# Designing an antibody Fv against tubulin-specific chaperone A

The target was tubulin-specific chaperone A from Monodopsidaceae.

Target sequence: MGSLTDQNTAGTDELLRQLKIKVGVARRLIKEAASYEKEAAAQEQKIAGMRTEGRDSYDIKKQEEVLQESYMMIPDSKSRLQAALEHLAAFLTQSRDVKEVQESDVYAEANELATQLVTADSSG

Starting Fv, numbered sequentially along each chain: VH: EVKLLESGGGLVQPGGSQKLSCAASGFTVNNAYMSWVRQAPGKGLEWIGEIKKYSSTTNYTPSLKDKFIISRDNAKNTLYLQMSKVRSEDTALYYCARRTQRALEYWGQGTTLTVSS VL: DIVMTQAAFSNPVTLGTSASISCRSSKSLLESDGVASLYWYLQKPGQSPQLLIYQGLVRASGVPDRFSSSGSGTDFTLRISRVEAEDVGVYYCAQLLEKPFTFGGGTKLEIK

Co-folded model of the target and the binder:
């Protein structure tokens, strides 16, 4: 056990570093996608309130333009997340026989994140 | 697509004033944190300040606070940098940048201000 | 003000090999959620700065996967595997944790 770890310490450290990076990237993209969805929902509520108050139609239209900007970010953020999760899943497959990766603290989180993969066209 | 185009640079005498413009397209400038960043010849990047979205509230690098005023004209979708009492060390390439949730993410090409005695 | 420190030059690199660029902040850049407010930019000759990495870890759109960043709260490294000719330029780290936002002095990447 220790001998194999010693022989590949530099290579194993690089694999662990890459795993941590891929997990960090995925975690940030999940937060980013959620943030854009929250922003859009808040803007929808703001616009609905403006309509109820009878605010000027030009002002409402400007807020609708802002809402469309938020809507455009949601698919982009989800697409980037999907790509990151695919890279993570491929890495986990390629490194599945590396004991130091399997035993790392980050491995459990990596597998949990990989379960968030969305099969293309399955929602169709 | 997001685009930023700076203009209004050129030659200015020390002690003079200048107003730089940044025309924005692809987004609503009022719904953005907008920054100015400058780069003196052969030097690095220096953040000048920003204007907060939906507000006239600004923040500046402290040493530049009394010299520069950032504003915007939402009808023209344009950001401004008003400069006063310019000195030779204000010679630089001036960028506008949009700060998103991600970063200072979108940058223009810059406009050059040259302060010459 | 948070001071961002970079060496002005990297060691010249051979095309196809790896380069590392270091950045140190005078204060921890970790936010309450553990994410660093640390950013990397590349300024190619004659061009405006281009965002490479945001929030310490995330590659910007269109940035190749040979760019990666790692670090602690004060010590950060941009790694460029398989360096290509178009990677030539000045690399800046930046912090957006506190105003005034500040940049490192830039590190010039040179090809042998």
């Amino acid at each position: 056990m220790g001998s194999l770890t010693d022989q590949n310490t530099a290579g194993t450290d690089e694999l662990l570093r890459q795993l941590k990076i891929k997990v960090g990237v995925a975690r940030r993209l999940i937060k980013e996608a959620a943030s854009y969805e929250k922003e859009a929902a808040a803007q929808e509520q703001k616009i609905a309130g403006m309509r109820t108050e009878g605010r000027d139609s030009y002002d409402i239209k400007k807020q609708e333009e802002v809402l469309q900007e938020s809507y455009m970010m949601i698919p982009d953020s989800k697409s980037r997340l999907q790509a990151a999760l695919e890279h993570l899943a491929a890495f986990l497959t390629q490194s599945r026989d590396v004991k130091e990766v399997q035993e790392s603290d980050v491995y459990a989180e990596a597998n949990e994140l990989a379960t968030q993969l969305v099969t293309a066209d399955s929602s169709g | 697509e997001v685009k930023l185009l700076e203009s209004g640079g050129g030659l200015v005498q020390p002690g003079g004033s200048q107003k730089l413009s940044c025309a924005a397209s692809g987004f609503t400038v009022n719904n953005a944190y907008m920054s100015w960043v400058r780069q003196a010849p052969g030097k690095g990047l220096e953040w000048i300040g920003e204007i907060k979205k939906y507000s006239s509230t600004t923040n500046y690098t402290p040493s530049l606070k009394d010299k520069f005023i950032i504003s915007r004209d939402n009808a023209k979708n344009t950001l401004y940098l008003q400069m006063s009492k310019v000195r030779s060390e204000d010679t630089a390439l001036y960028y506008c940048a949009r700060r998103t949730q991600r970063a200072l993410e979108y940058w223009g090409q810059g406009t050059t201000l040259t302060v010459s005695s | 003000d948070i001071v961002m420190t970079q060496a002005a030059f990297s060691n010249p690199v051979t095309l196809g090999t790896s380069a590392s660029i270091s950045c140190r902040s005078s204060k921890s850049l970790l936010e309450s959620d553990g994410v660093a407010s640390l950013y990397w930019y590349l300024q190619k000759p004659g061009q405006s700065p281009q965002l490479l990495i945001y929030q310490g870890l995330v590659r910007a759109s269109g940035v190749p996967d040979r760019f990666s960043s790692s670090g602690s709260g004060t010590d950060f490294t941009l790694r460029i595997s398989r360096v290509e000719a178009e990677d030539v330029g000045v690399y800046y780290c930046a912090q957006l944790l506190e105003k005034p936002f500040t940049f490192g002095g830039g590190t010039k990447l040179e090809i042998k």

All structures and binding effects here were computed, and none has been checked experimentally.

## The heavy- and light-chain loops

The variant with VH N31G+Y54F+R102K and VL V35L seemed, in the model, to bind less strongly than the starting design. Neither could be placed reliably on the target, so no contacts explained the difference.

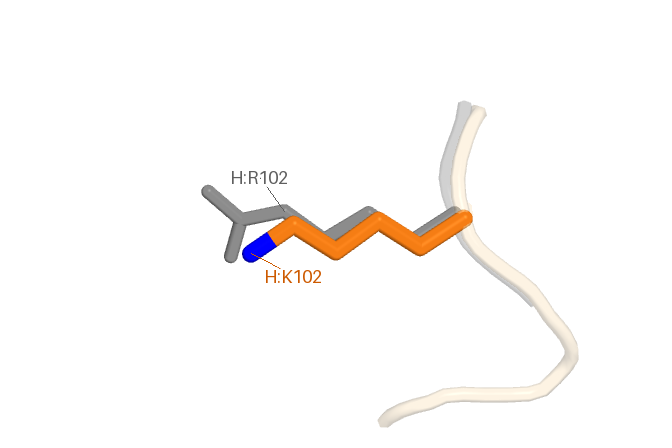
VH R102K, with no target residue near enough to draw; in the close-ups, old side chains are gray, new ones orange and target residues blue. These views use one predicted model apiece and draw its polar contacts as dashes; some don't hold up in repeat predictions, and the text doesn't count them.

The predicted effect of VH Y54W with VL S61G was strongly positive, and this became the current lead. A defined binding mode emerged, with VH Trp54 against target Gln63 and VL Gly61 grazing target Arg80. The larger indole may have offered more contact surface, though the mutations were never separated.

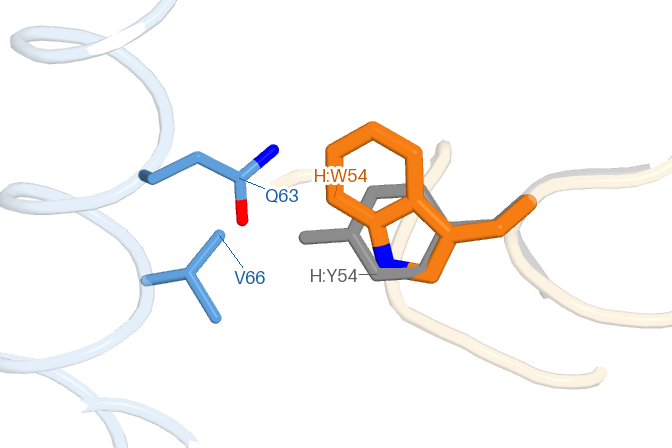
VH Y54W with target Gln63 and Val66.

## Around target Glu32 and Arg80

Our model suggested that VH T28I+R102E with VL Y54Q+L57F greatly hindered recognition, leaving no dependable placement. In the lead, VH Arg102 formed salt bridges with target Glu32 and Asp76, so glutamate there would probably be repelled. The other mutations also altered contacting residues. VH Thr28 had hydrogen-bonded to target Glu69, VL Tyr54 had done so to Glu32 and Arg80, and VL Leu57 had rested on Ile21, Gly24 and Arg28.

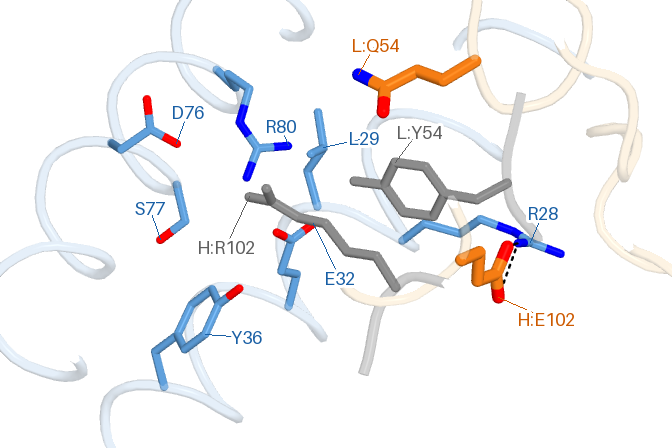
VH R102E and VL Y54Q with target residues including Glu32, Asp76 and Arg80.

The way I read the prediction, VH T28A+R102Y with VL Y54I+A60L was a large loss for binding. The complex was again uncertain. Even without a charge reversal, this variant removed the VH Arg102 salt bridges and the hydroxyls of VH Thr28 and VL Tyr54, any of which could have mattered.

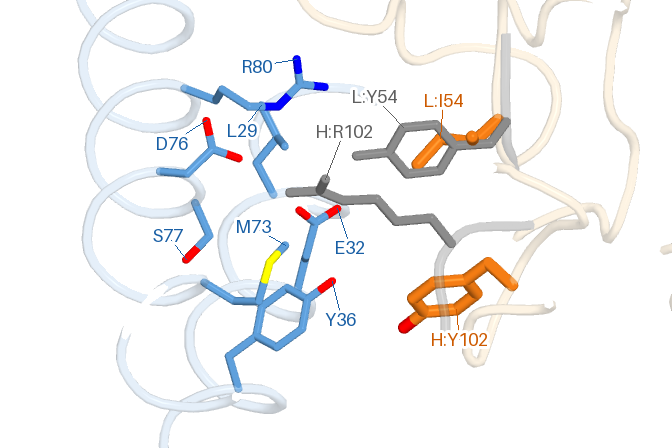
VH R102Y and VL Y54I overlaid on the lead's complex, near target Glu32, Asp76 and Arg80.

For VL V58L+R59A, the computed call was much worse, with no settled binding mode. VL Val58 had sat against target Arg28 and Leu29, while VL Arg59 made a backbone hydrogen bond to Arg80. Alanine retains that backbone, so the contacts offered no clear explanation.

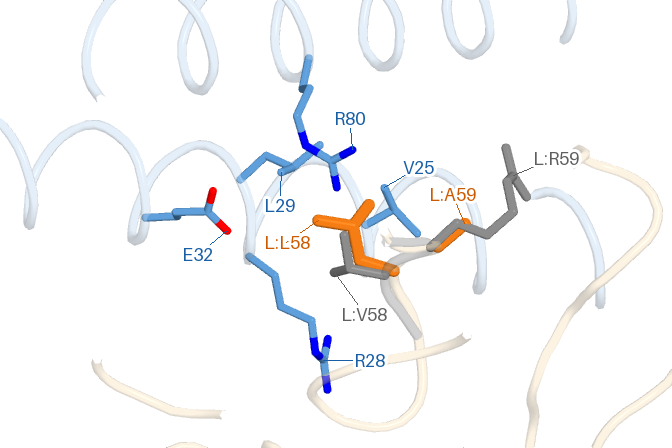
VL V58L+R59A overlaid on the lead's complex, near target Arg28, Leu29 and Arg80.

## The helix face from target Lys20 to Leu29

The VL G34Y+V35L+L57V+V58L variant was predicted to bind far more strongly and became the current lead. VL Gly34 had only brushed target Arg28, whereas Tyr34 lay across Lys20, Val23 and Val106 and hydrogen-bonded to Glu109. VL Leu35 covered target Ile21, Gly24 and Val25, where valine had touched Arg28. The smaller VL Val57 kept only Ile21, and VL Leu58 added Val25 to its contacts.

The Fv also shifted. VH Thr28 lost its bonds to target Glu69, while VH Glu1 gained a backbone bond there and VH Gln101 engaged Arg28 and Glu32. Better burial of the helix's nonpolar face plausibly drove the gain. V35L and V58L had each appeared in a poorer variant, so context probably mattered.

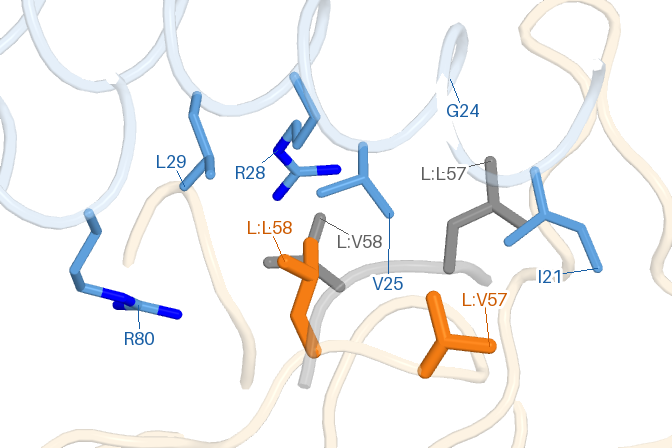
VL L57V+V58L with target residues including Ile21, Val25, Arg28 and Leu29.

The modeled effect of VL L35F+V57I was strongly negative. VL Phe35 left the patch at target Ile21, Gly24 and Val25 for Arg28 and Lys31, and VL Ile57 spread over the vacated surface. The Fv moved, and VH Gln101 traded target Arg28 and Glu32 for Ser35 and Tyr36. The larger side chains may have been unable to share the patch.

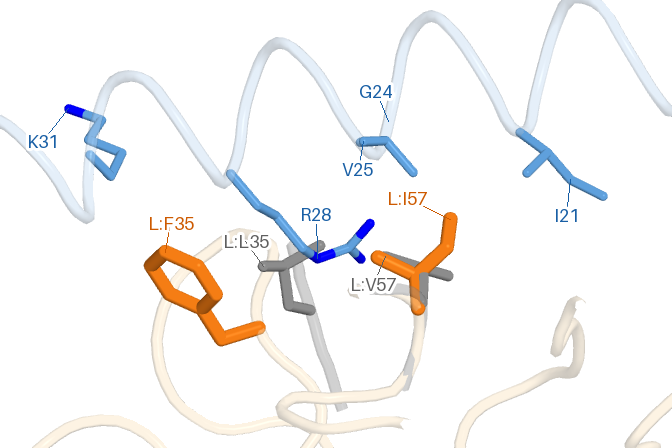
VL L35F+V57I, with the lead overlaid on the variant's complex, near target Ile21, Val25, Arg28 and Lys31.

Our model suggested that VH R102I with VL L35S severely weakened recognition, and it found no trustworthy complex. Isoleucine could not replace the salt bridge from VH Arg102 to target Glu32. Serine, being small and polar, was probably a poor cover for the nonpolar patch under VL Leu35.

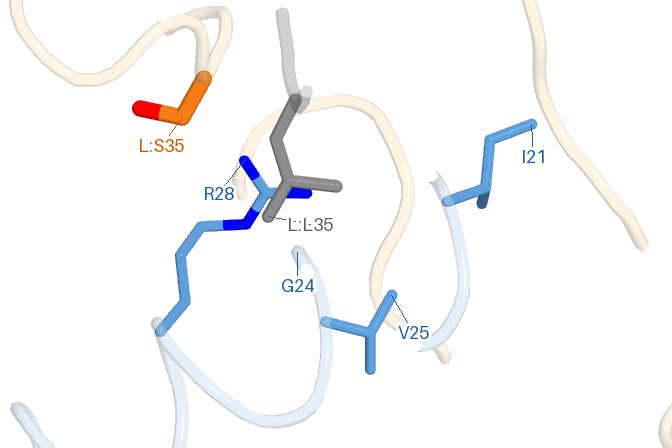
VL L35S with target Ile21, Gly24, Val25 and Arg28.

As I read the model, VL E31K+L58M was a gain for binding, and it became the current lead. VL Met58 kept leucine's contacts with target Val25, Arg28 and Leu29, and VH Val2 gained contact with Glu69. VL position 31 made no lasting contact before or after. Methionine's flexibility may have improved the fit, but the contacts did not establish which mutation helped.

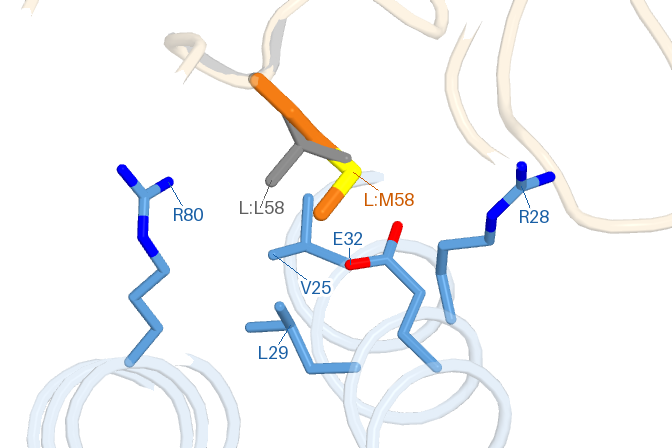
VL L58M with target residues including Val25, Arg28 and Leu29.

For VL L35I+A36S, the predicted call was far worse. VL Ile35 still reached target Ile21 and Gly24 but exchanged Val25 for Arg28, while VL position 36 stayed out of steady contact. VL Asp33 gained a salt bridge to Arg28, yet VH Gln101 lost its hydrogen bonds to Arg28 and Glu32, and VH Val2 left Glu69. Isoleucine's branching near the backbone may have suited the patch less well than leucine's shape.

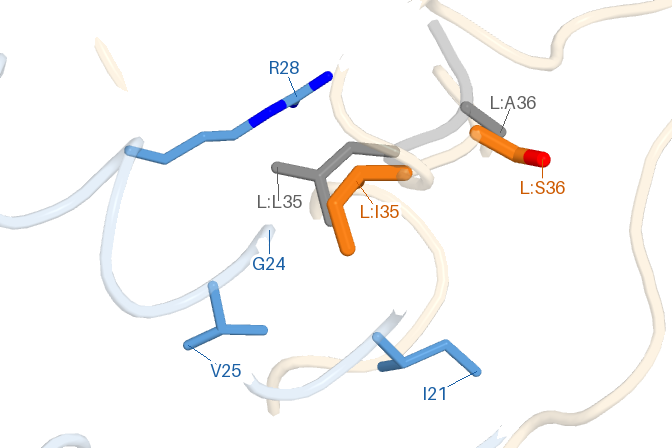
VL L35I+A36S with target Ile21, Gly24, Val25 and Arg28.

## Polar contacts and the interface rim

The variant combining VH R102I and VL Y34G seemed to bind much less strongly in the model, with no reliable placement. It removed both the salt bridges to target Glu32 and Asp76 and the tyrosine spanning Lys20, Val23, Val106 and Glu109. Either loss could have been responsible.

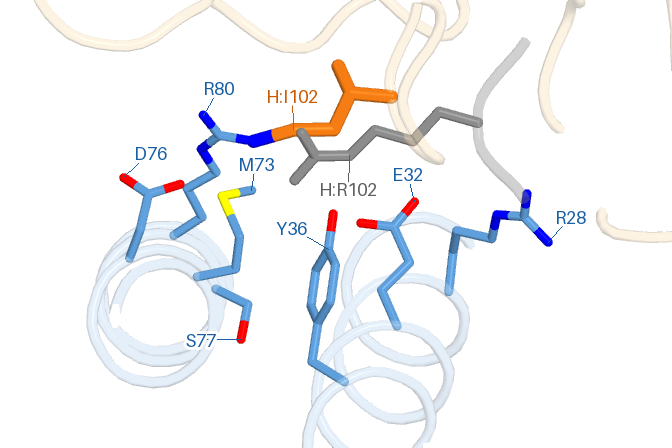
VH R102I with target residues including Glu32, Asp76 and Arg80.

The computed effect of VH T28Y with VL Q55K was strongly negative, and the binding mode became uncertain. VL Gln55 had rested against target Arg28, so lysine may have introduced repulsion. VH Thr28 had only skimmed target Lys46, Gln63 and Val66, though a bulky tyrosine could have crowded that edge.

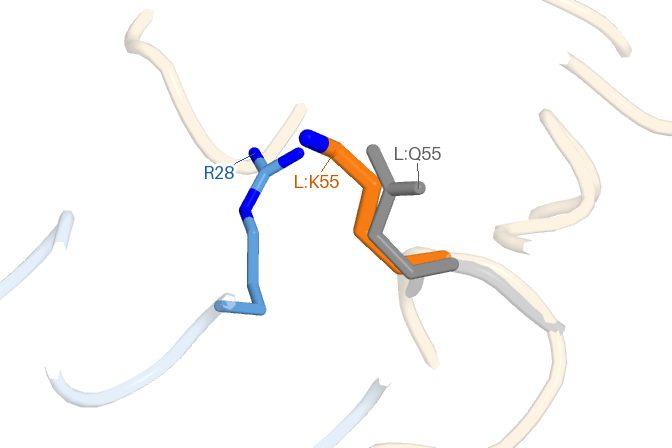
VL Q55K overlaid on the lead's complex, beside target Arg28.

Our model suggested that VH F27L with VL A60V hindered recognition, though less severely. VL Val60 lost alanine's backbone hydrogen bond to target Arg80, perhaps because the branched side chain displaced the loop. VH position 27 swapped a glancing contact with target Val66 for one with Glu69, and VH Val2 lost its contact with Glu69.

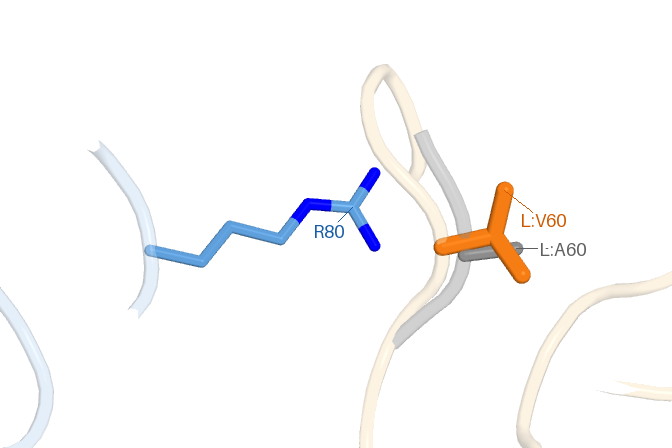
VL A60V, with the lead overlaid on the variant's complex, beside target Arg80.

Going by the prediction, I would call VH N31A with VL D33N a large loss, with no credible complex remaining. VH Asn31 had no steady contact, and VL Asp33 had only grazed target Gly24, so direct contacts did not explain it. Losing a negative charge near a basic helix was one possibility.

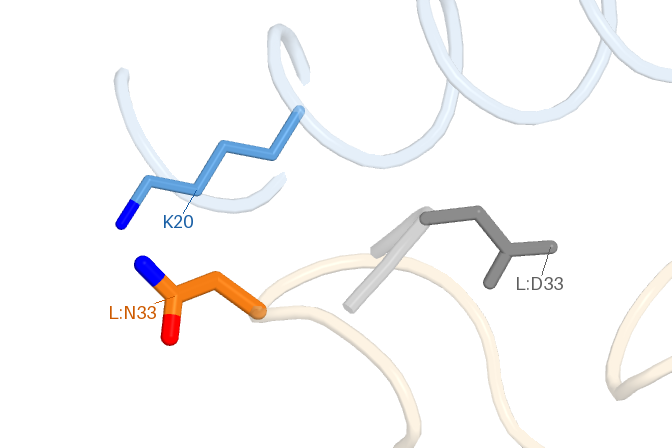
VL D33N overlaid on the lead's complex, near target Lys20.

## The complete interface

The best design carried VH Y54W and VL E31K+G34Y+V35L+L57V+V58M+S61G. It was predicted to bind far better than the start, through a confidently modeled interface.

Final Fv: VH: EVKLLESGGGLVQPGGSQKLSCAASGFTVNNAYMSWVRQAPGKGLEWIGEIKKWSSTTNYTPSLKDKFIISRDNAKNTLYLQMSKVRSEDTALYYCARRTQRALEYWGQGTTLTVSS VL: DIVMTQAAFSNPVTLGTSASISCRSSKSLLKSDYLASLYWYLQKPGQSPQLLIYQGVMRAGGVPDRFSSSGSGTDFTLRISRVEAEDVGVYYCAQLLEKPFTFGGGTKLEIK

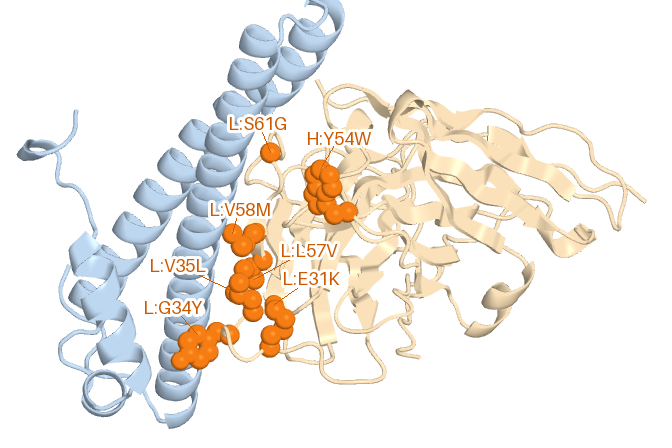
The final complex, with the target pale blue, the Fv pale orange and side chains that differ from the start as orange spheres.

Although no mutation was tested alone, the predictions favored well-fitted nonpolar cover for target Ile21, Gly24, Val25 and Leu29, supplied by VL Leu35, Val57 and Met58. Beside it, they favored VL Tyr34, with its ring over target Lys20, Val23 and Val106 and a hydrogen bond to Glu109.

On the polar side, they favored positively charged VH Arg102 against target Glu32 and Asp76, despite nearby Arg80. Neutral polar VH Gln101 and VL Tyr54 and Gln55 served target Arg28 and Glu32. Backbone bonds linked VL Arg59 and Ala60 to target Arg80, and VH Glu1 to Glu69.

The predictions argued against replacing VH Arg102 or VL Tyr54, swapping VL Leu35 for an aromatic, polar or beta-branched residue, enlarging VL Ala60, neutralizing VL Asp33, or placing a positive charge against target Arg28.